Student: How does a binder grip a surface where exposed aromatic rings lie among charged side chains? The target is a leucine-rich repeat domain superfamily protein from Hexamita inflata, and the binder is a 69-residue minibinder.

Target: MTCYKNALNSFTYRHDGSSFSESVLNQFGDYNFSRLNLEQFNVNDLHLNVLRLNLSHNNIFELNFVYCFPNIRVLNILDTLITDFECLKYLQKLRMLFVDEKYFDAVVQILGTDKRKRKIWINGKKLVI

Starting binder: QKLKIDIDEILDLAEKKHEEYLKANAKNKKKKKKKKKHSSSEDKETAAWIYNQRFYEFLEQFIREQEQQ

Structure prediction before any mutation:
Amino acid sequence: MTCYKNALNSFTYRHDGSSFSESVLNQFGDYNFSRLNLEQFNVNDLHLNVLRLNLSHNNIFELNFVYCFPNIRVLNILDTLITDFECLKYLQKLRMLFVDEKYFDAVVQILGTDKRKRKIWINGKKLVI
Amino acid sequence: QKLKIDIDEILDLAEKKHEEYLKANAKNKKKKKKKKKHSSSEDKETAAWIYNQRFYEFLEQFIREQEQQ
């Protein structure tokens, strides 16, 4: 499976009979690509409408796609192969992050280098950094 | 009809609800440490799940209110 061209078009439709369809959620900026066996998440345009992005449980290893999503408020990258989190500092509107616990301290360090203190939730814990 | 929903407002509500959850669980800290000892990896998934449920609950409420206008 490849996710080049437009990452939002690589999302496989999943209908489970719930009250919310993925197309309805996408209209409100909520995009869920969890558990899709993605090895790459390639994005070729700015997508200002993406506000909540779930990429958890995939085999992606690069985080540079966040440059294309400057308005992200919530990012879930649990259970991925990402090991370099420097790109997170460019998400100026980020309010909530889910990341593997072994990277918690590294992420706090990266986000804390900004001179502006921000309130952020990481793995369900509220931090002022 | 064009829906006007402020996602940051929904996130504010979900975060407030989560803070209430944390306050309630602080009173059971001794029992929670015992349970946390047995399922630490699940705590991260649980936090993500809780936030998603709260976000979807408030989003659904806002959509229903706008559809009745």

Tutor: It has to cover the greasy patches without leaving buried charges unpaired. All structures and binding changes here come from computation, not measurement.

Student: Binder L3, in the opening loop, rests against target F28. Does L3→Y give better predicted affinity than the starting design, our first reference?

Tutor: Yes, better, and this variant becomes the reference. Y3 still meets F28, and binder Y56 gains contact with target S18. An aromatic ring may suit the exposed phenylalanine better than leucine does.

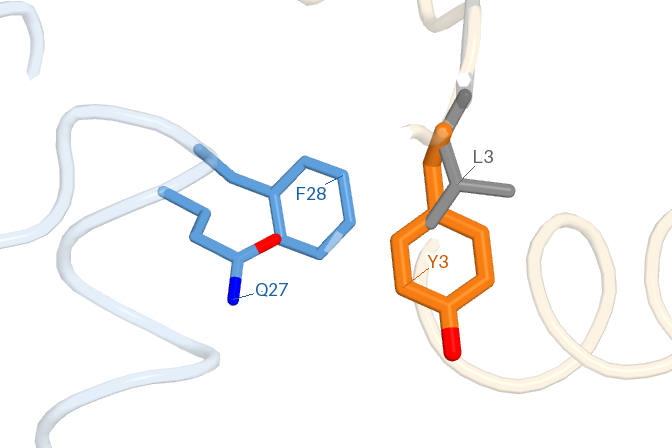
L3→Y near target Q27 and F28, with the old side chain gray, the new one orange and target residues blue. Each close-up shows one of several predicted models, with close polar atoms joined by dashes; the discussion ignores those that don't recur across predictions.

Student: Binder I7 touches target F28 and L51, binder E45 hydrogen-bonds to target H57, binder Y51 meets target M96, and binder L59 covers target F20 and F28. Is the interaction likely reinforced by I7→F + E45→K + Y51→F + L59→D?

Tutor: No, it is predicted to be badly undermined, with no reliable bound arrangement. Putting aspartate against aromatic rings is a plausible cost, but the substitutions cannot be judged separately.

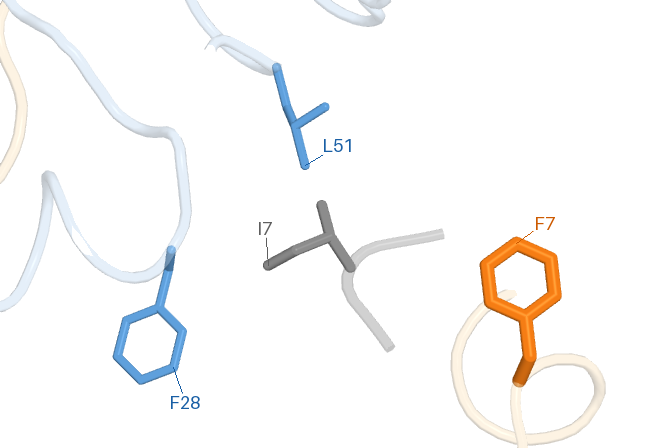
I7→F, overlaid on the reference pose, near target F28 and L51.

Student: In the first helix, binder E15 forms a salt bridge with target R95 and lies against target W121. Where does E15→W stand?

Tutor: Far behind the reference in predicted binding, and its placement is uncertain. Tryptophan gives up the charge pairing and may be too bulky here.

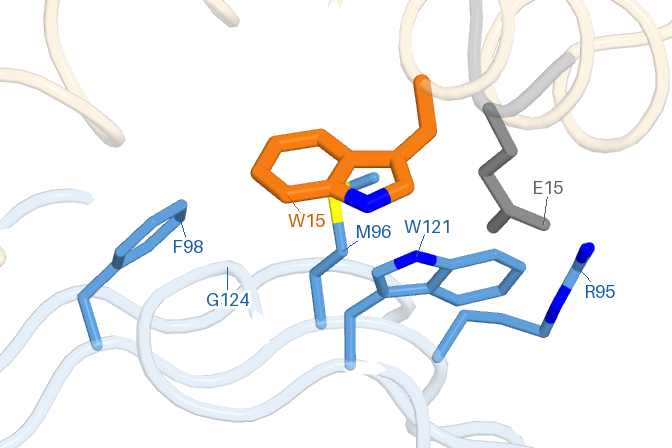
E15→W among target R95, M96, F98, W121 and G124.

Student: In the second helix, binder L59 sits against target F20 and F28. Does L59→I tend to improve or spoil binding?

Tutor: It tends to spoil predicted binding. I59 reaches the same rings, while binder I10 and F62 gain contact with target F28, and binder F55 with target D30. These contacts don't explain the decline; perhaps branching next to the backbone fits the helix less well.

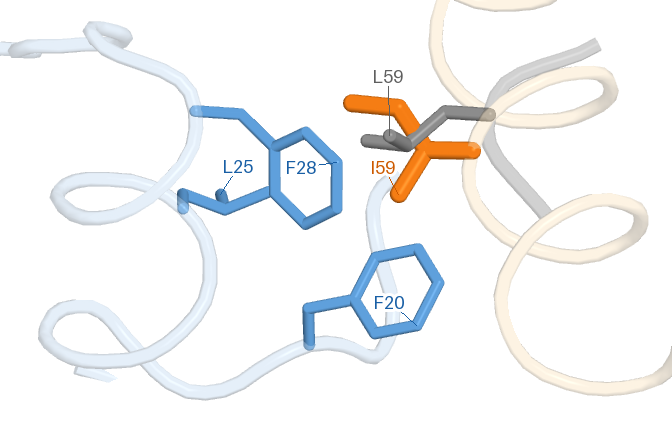
L59→I beside target F20, L25 and F28.

Student: Binder I5, in the opening loop, also touches target F28. Does I5→V help or hurt?

Tutor: Neither, in the prediction, so I5 stays. Valine still reaches F28, suggesting that the extra methyl group is dispensable.

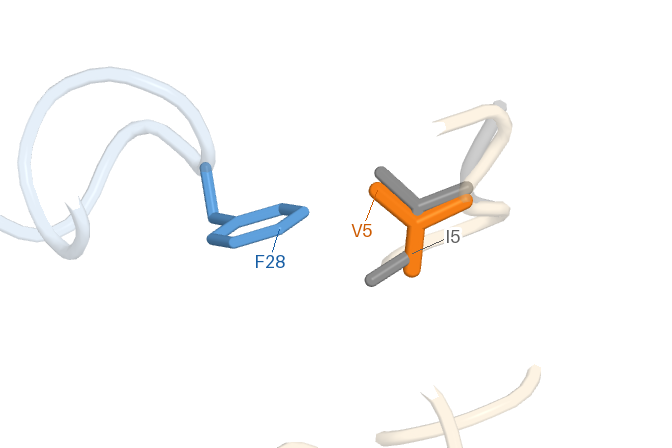
I5→V next to target F28.

Student: Binder E60, in the second helix, leans on target F20. What does E60→M do to affinity?

Tutor: Nothing meaningful; computed affinity holds steady. Methionine keeps the contact, so the negative charge seems unnecessary.

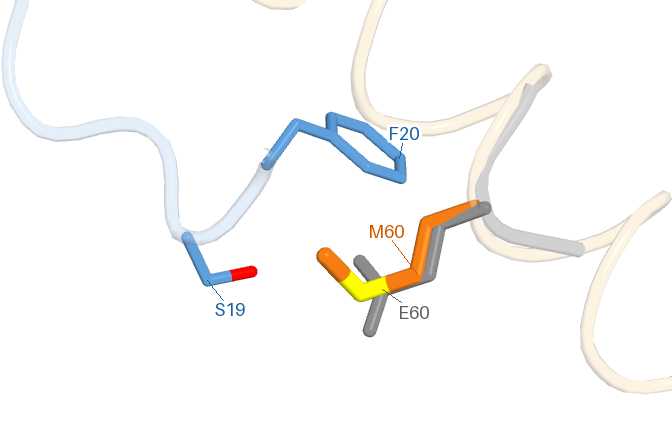
E60→M near target S19 and F20.

Student: The reference still has E60 against target F20. Does E60→R give better affinity?

Tutor: No, predicted affinity is about equal, and E60 stays. Arginine makes no lasting contact with the target, which suggests this position contributes little.

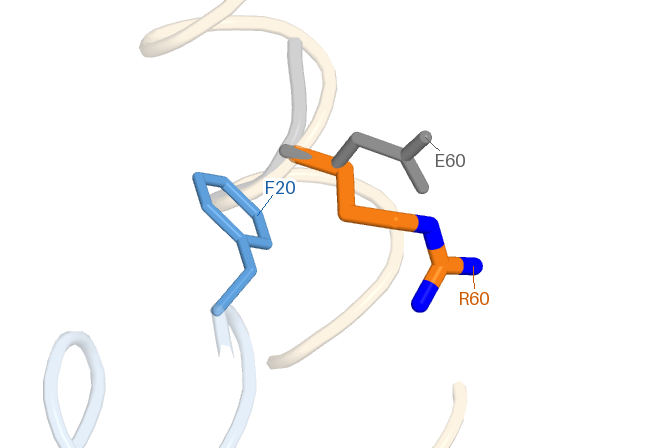
E60→R near target F20.

Student: Binder D12 pairs with target R95, and binder S40, in a loop, grazes target E101. Binder L59 and E60 share target F20, with L59 also on target F28. Is the interaction likely reinforced by D12→E + S40→K + L59→G + E60→I?

Tutor: No, likely severely undermined: the model finds no convincing complex. Glycine would remove the leucine's packing and could loosen the helix, though any of the substitutions may contribute.

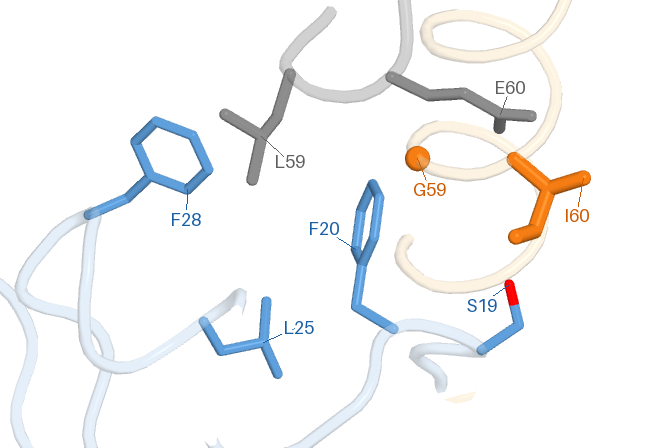
L59→G + E60→I, overlaid on the reference pose, near target S19, F20, L25 and F28.

Student: Binder L11, in the first helix, lies along target R73 and R95. Where does L11→Q stand?

Tutor: Far behind in predicted binding, without a dependable pose. Arginines have greasy stems beneath their charged tips, and leucine probably covers these better than a polar amide can.

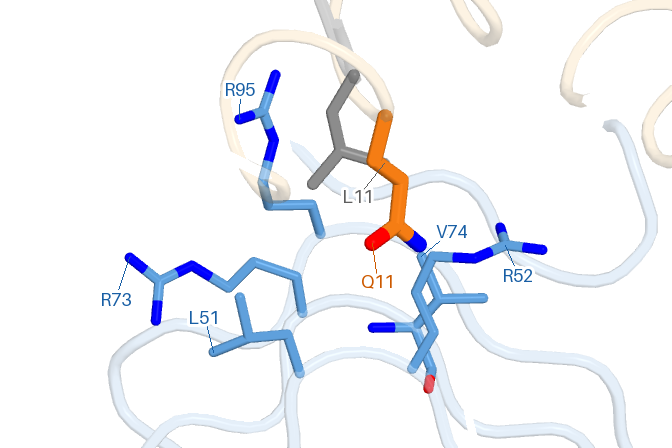
L11→Q, overlaid on the reference pose, among target L51, R52, R73, V74 and R95.

Student: Nearby, binder D8 forms salt bridges with target R73 and R95, plus a backbone hydrogen bond with R95. Does D8→Q improve or spoil binding?

Tutor: It spoils predicted binding severely, leaving the docking uncertain. Glutamine can hydrogen-bond, but it is longer and neutral, so it probably cannot replace a carboxylate paired with these arginines.

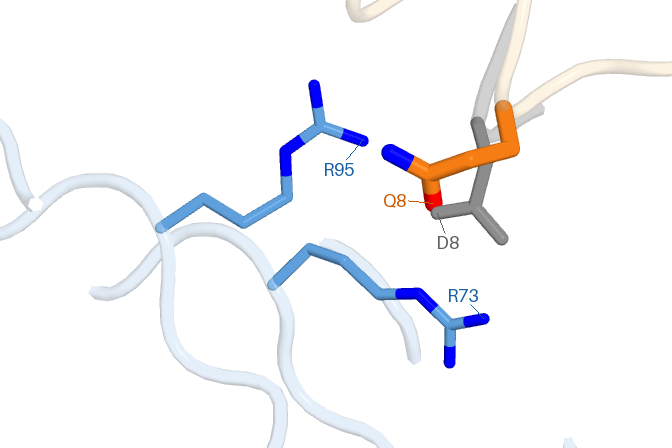
D8→Q, overlaid on the reference pose, near target R73 and R95.

Student: Binder Q1 brushes target Q27, binder I5 touches target F28, binder E15 meets target R95 and W121, and binder A48 sits against target F98. Does Q1→G + I5→F + E15→K + A48→F help or hurt?

Tutor: It is predicted to hurt greatly, and no trustworthy pose emerges. Lysine could repel R95 and the new rings could crowd the interface, but neither effect is isolated.

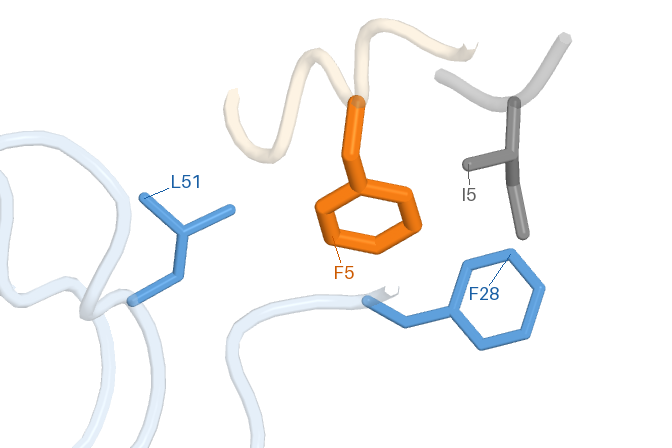
I5→F, overlaid on the reference pose, near target F28 and L51.

Student: Binder E15 contacts target R95 and W121, and binder Q53 hydrogen-bonds to the backbone of target G17. Binder E60 and I63 touch target F20, with I63 also on target F28. What does E15→F + Q53→T + E60→M + I63→F do to affinity?

Tutor: It lowers computed affinity sharply, with no well-defined complex. E60→M was neutral alone, so suspicion falls on the others. Losing the acid at 15 would fit the tryptophan result, but remains an inference.

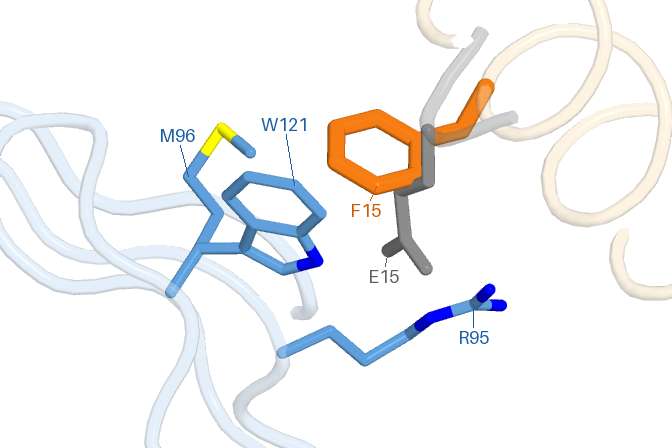
E15→F, overlaid on the reference pose, near target R95, M96 and W121.

Student: Binder Y51, in the second helix, rests on target M96. Does Y51→F alone give better affinity?

Tutor: Yes, better predicted affinity, and it joins Y3 in the new reference. F51 keeps M96 and adds target F98 and W121. Without the hydroxyl, the ring may settle more easily into these nonpolar surroundings. Its earlier appearance in a poorly scoring combination concealed this benefit.

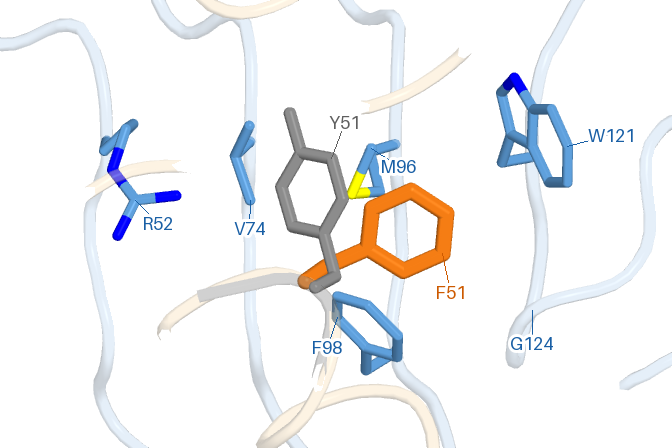
Y51→F among target R52, V74, M96, F98, W121 and G124.

Student: Further along, binder Y56 touches target S18 and L25 and hydrogen-bonds to target D30. Is the interaction likely reinforced by Y56→D?

Tutor: No, it is predicted to be greatly undermined. D56 hydrogen-bonds to target S18, touches target F20 and forms a salt bridge with target R52, but loses L25 and D30. Elsewhere, binder E45 gains packing against target H57, while binder L11 and F51 lose target V74 and F98, respectively. The new salt bridge apparently cannot repay the loss of tyrosine's ring and hydroxyl.

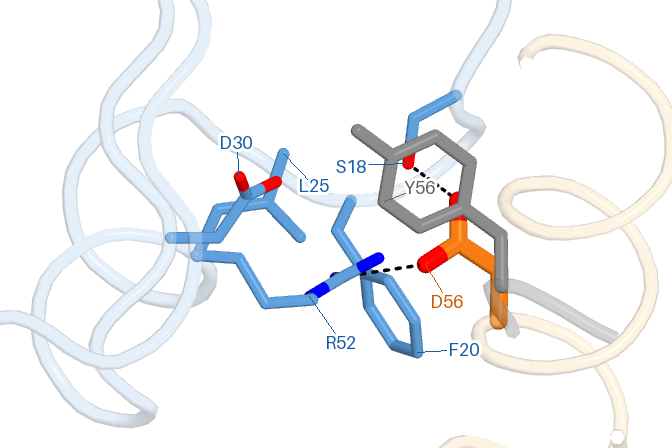
Y56→D among target S18, F20, L25, D30 and R52.

Student: Binder D12 pairs with target R95, and binder L22 touches target W121. Binder A47 skims target F98, N123 and G124, while binder A48 sits against F98. Where does D12→E + L22→H + A47→S + A48→L stand?

Tutor: Far behind in predicted binding, with no credible placement. Leucine may overfill the space at 48, or glutamate may misalign the salt bridge at 12. Neither is tested alone.

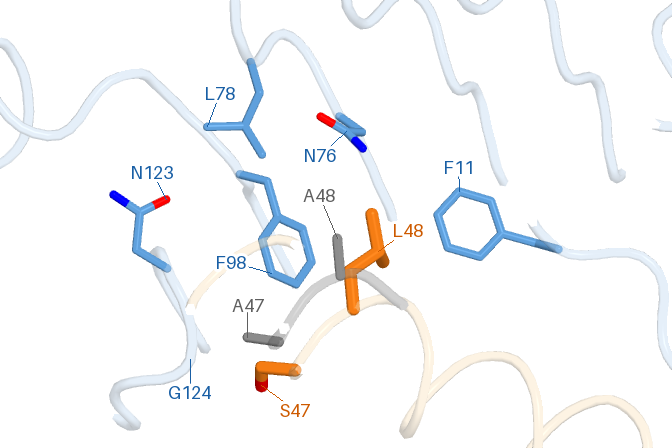
A48→L + A47→S, overlaid on the reference pose, near target N76, L78, F98, N123 and G124.

Student: In the second helix, binder S41 and I50 have no persistent target contacts, and binder A47 skims target F98, N123 and G124. Binder K44 touches target L78, E101 and N123, forming a salt bridge with E101. Does S41→N + K44→I + A47→L + I50→V improve or spoil binding?

Tutor: It tends to improve predicted binding, and all these substitutions are kept. N41 touches target L78 and hydrogen-bonds to target D79. I44 gives up the salt bridge but retains its neighbors and adds F98. L47 remains marginal, and V50 makes no steady contact. Binder E45 gains packing against target H57, while binder L11 loses target V74 and binder F51 loses target F98 and W121. Better coverage around L78 may explain the gain, though no single substitution can be credited.

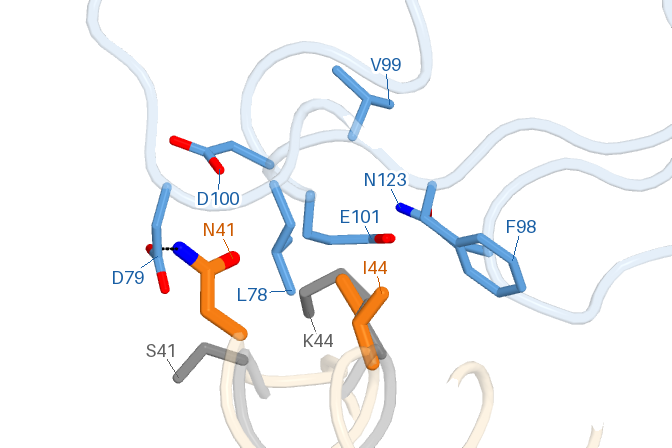
K44→I + S41→N near target L78, D79, F98, V99, D100, E101 and N123.

Student: Which design comes out best overall?

Tutor: This last one, carrying L3→Y + S41→N + K44→I + A47→L + I50→V + Y51→F. It is predicted to bind far better than the start, with a confidently modelled interface.

Final binder: QKYKIDIDEILDLAEKKHEEYLKANAKNKKKKKKKKKHSSNEDIETLAWVFNQRFYEFLEQFIREQEQQ

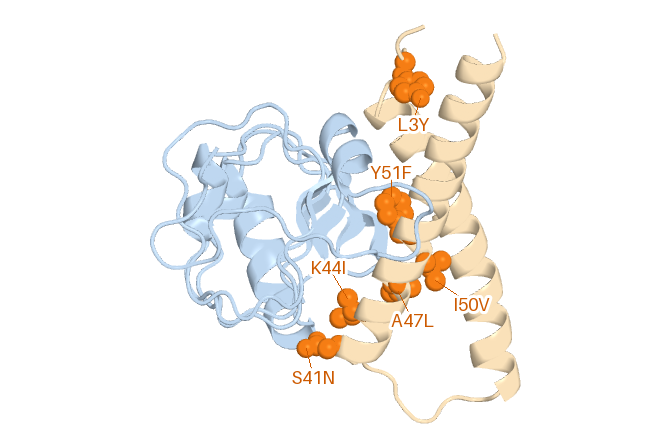
The final complex, with the target pale blue, the binder pale orange and side chains that differ from the start as orange spheres.

Student: So what does this target want from a binder?

Tutor: The predictions favor acids at binder 8 and 15 facing the target's R73/R95 patch, with leucine at 11 along the arginine stems. Binder D12 also pairs there, though its role is not isolated. Around target F20 and F28, they favor tyrosine at binder 3 and leucine over isoleucine at 59, while 5 tolerates valine and 60 is permissive.

They also favor phenylalanine at binder 51 against target M96, and tyrosine at 56 for both packing and hydrogen bonding. Binder N41 and I44 near target L78 are supported only as part of their combination. The changes to avoid are removing the acids at 8 or 15, making 11 polar, and trading the ring at 56 for a short acid. Added bulk at 48 is suspect, but unproven.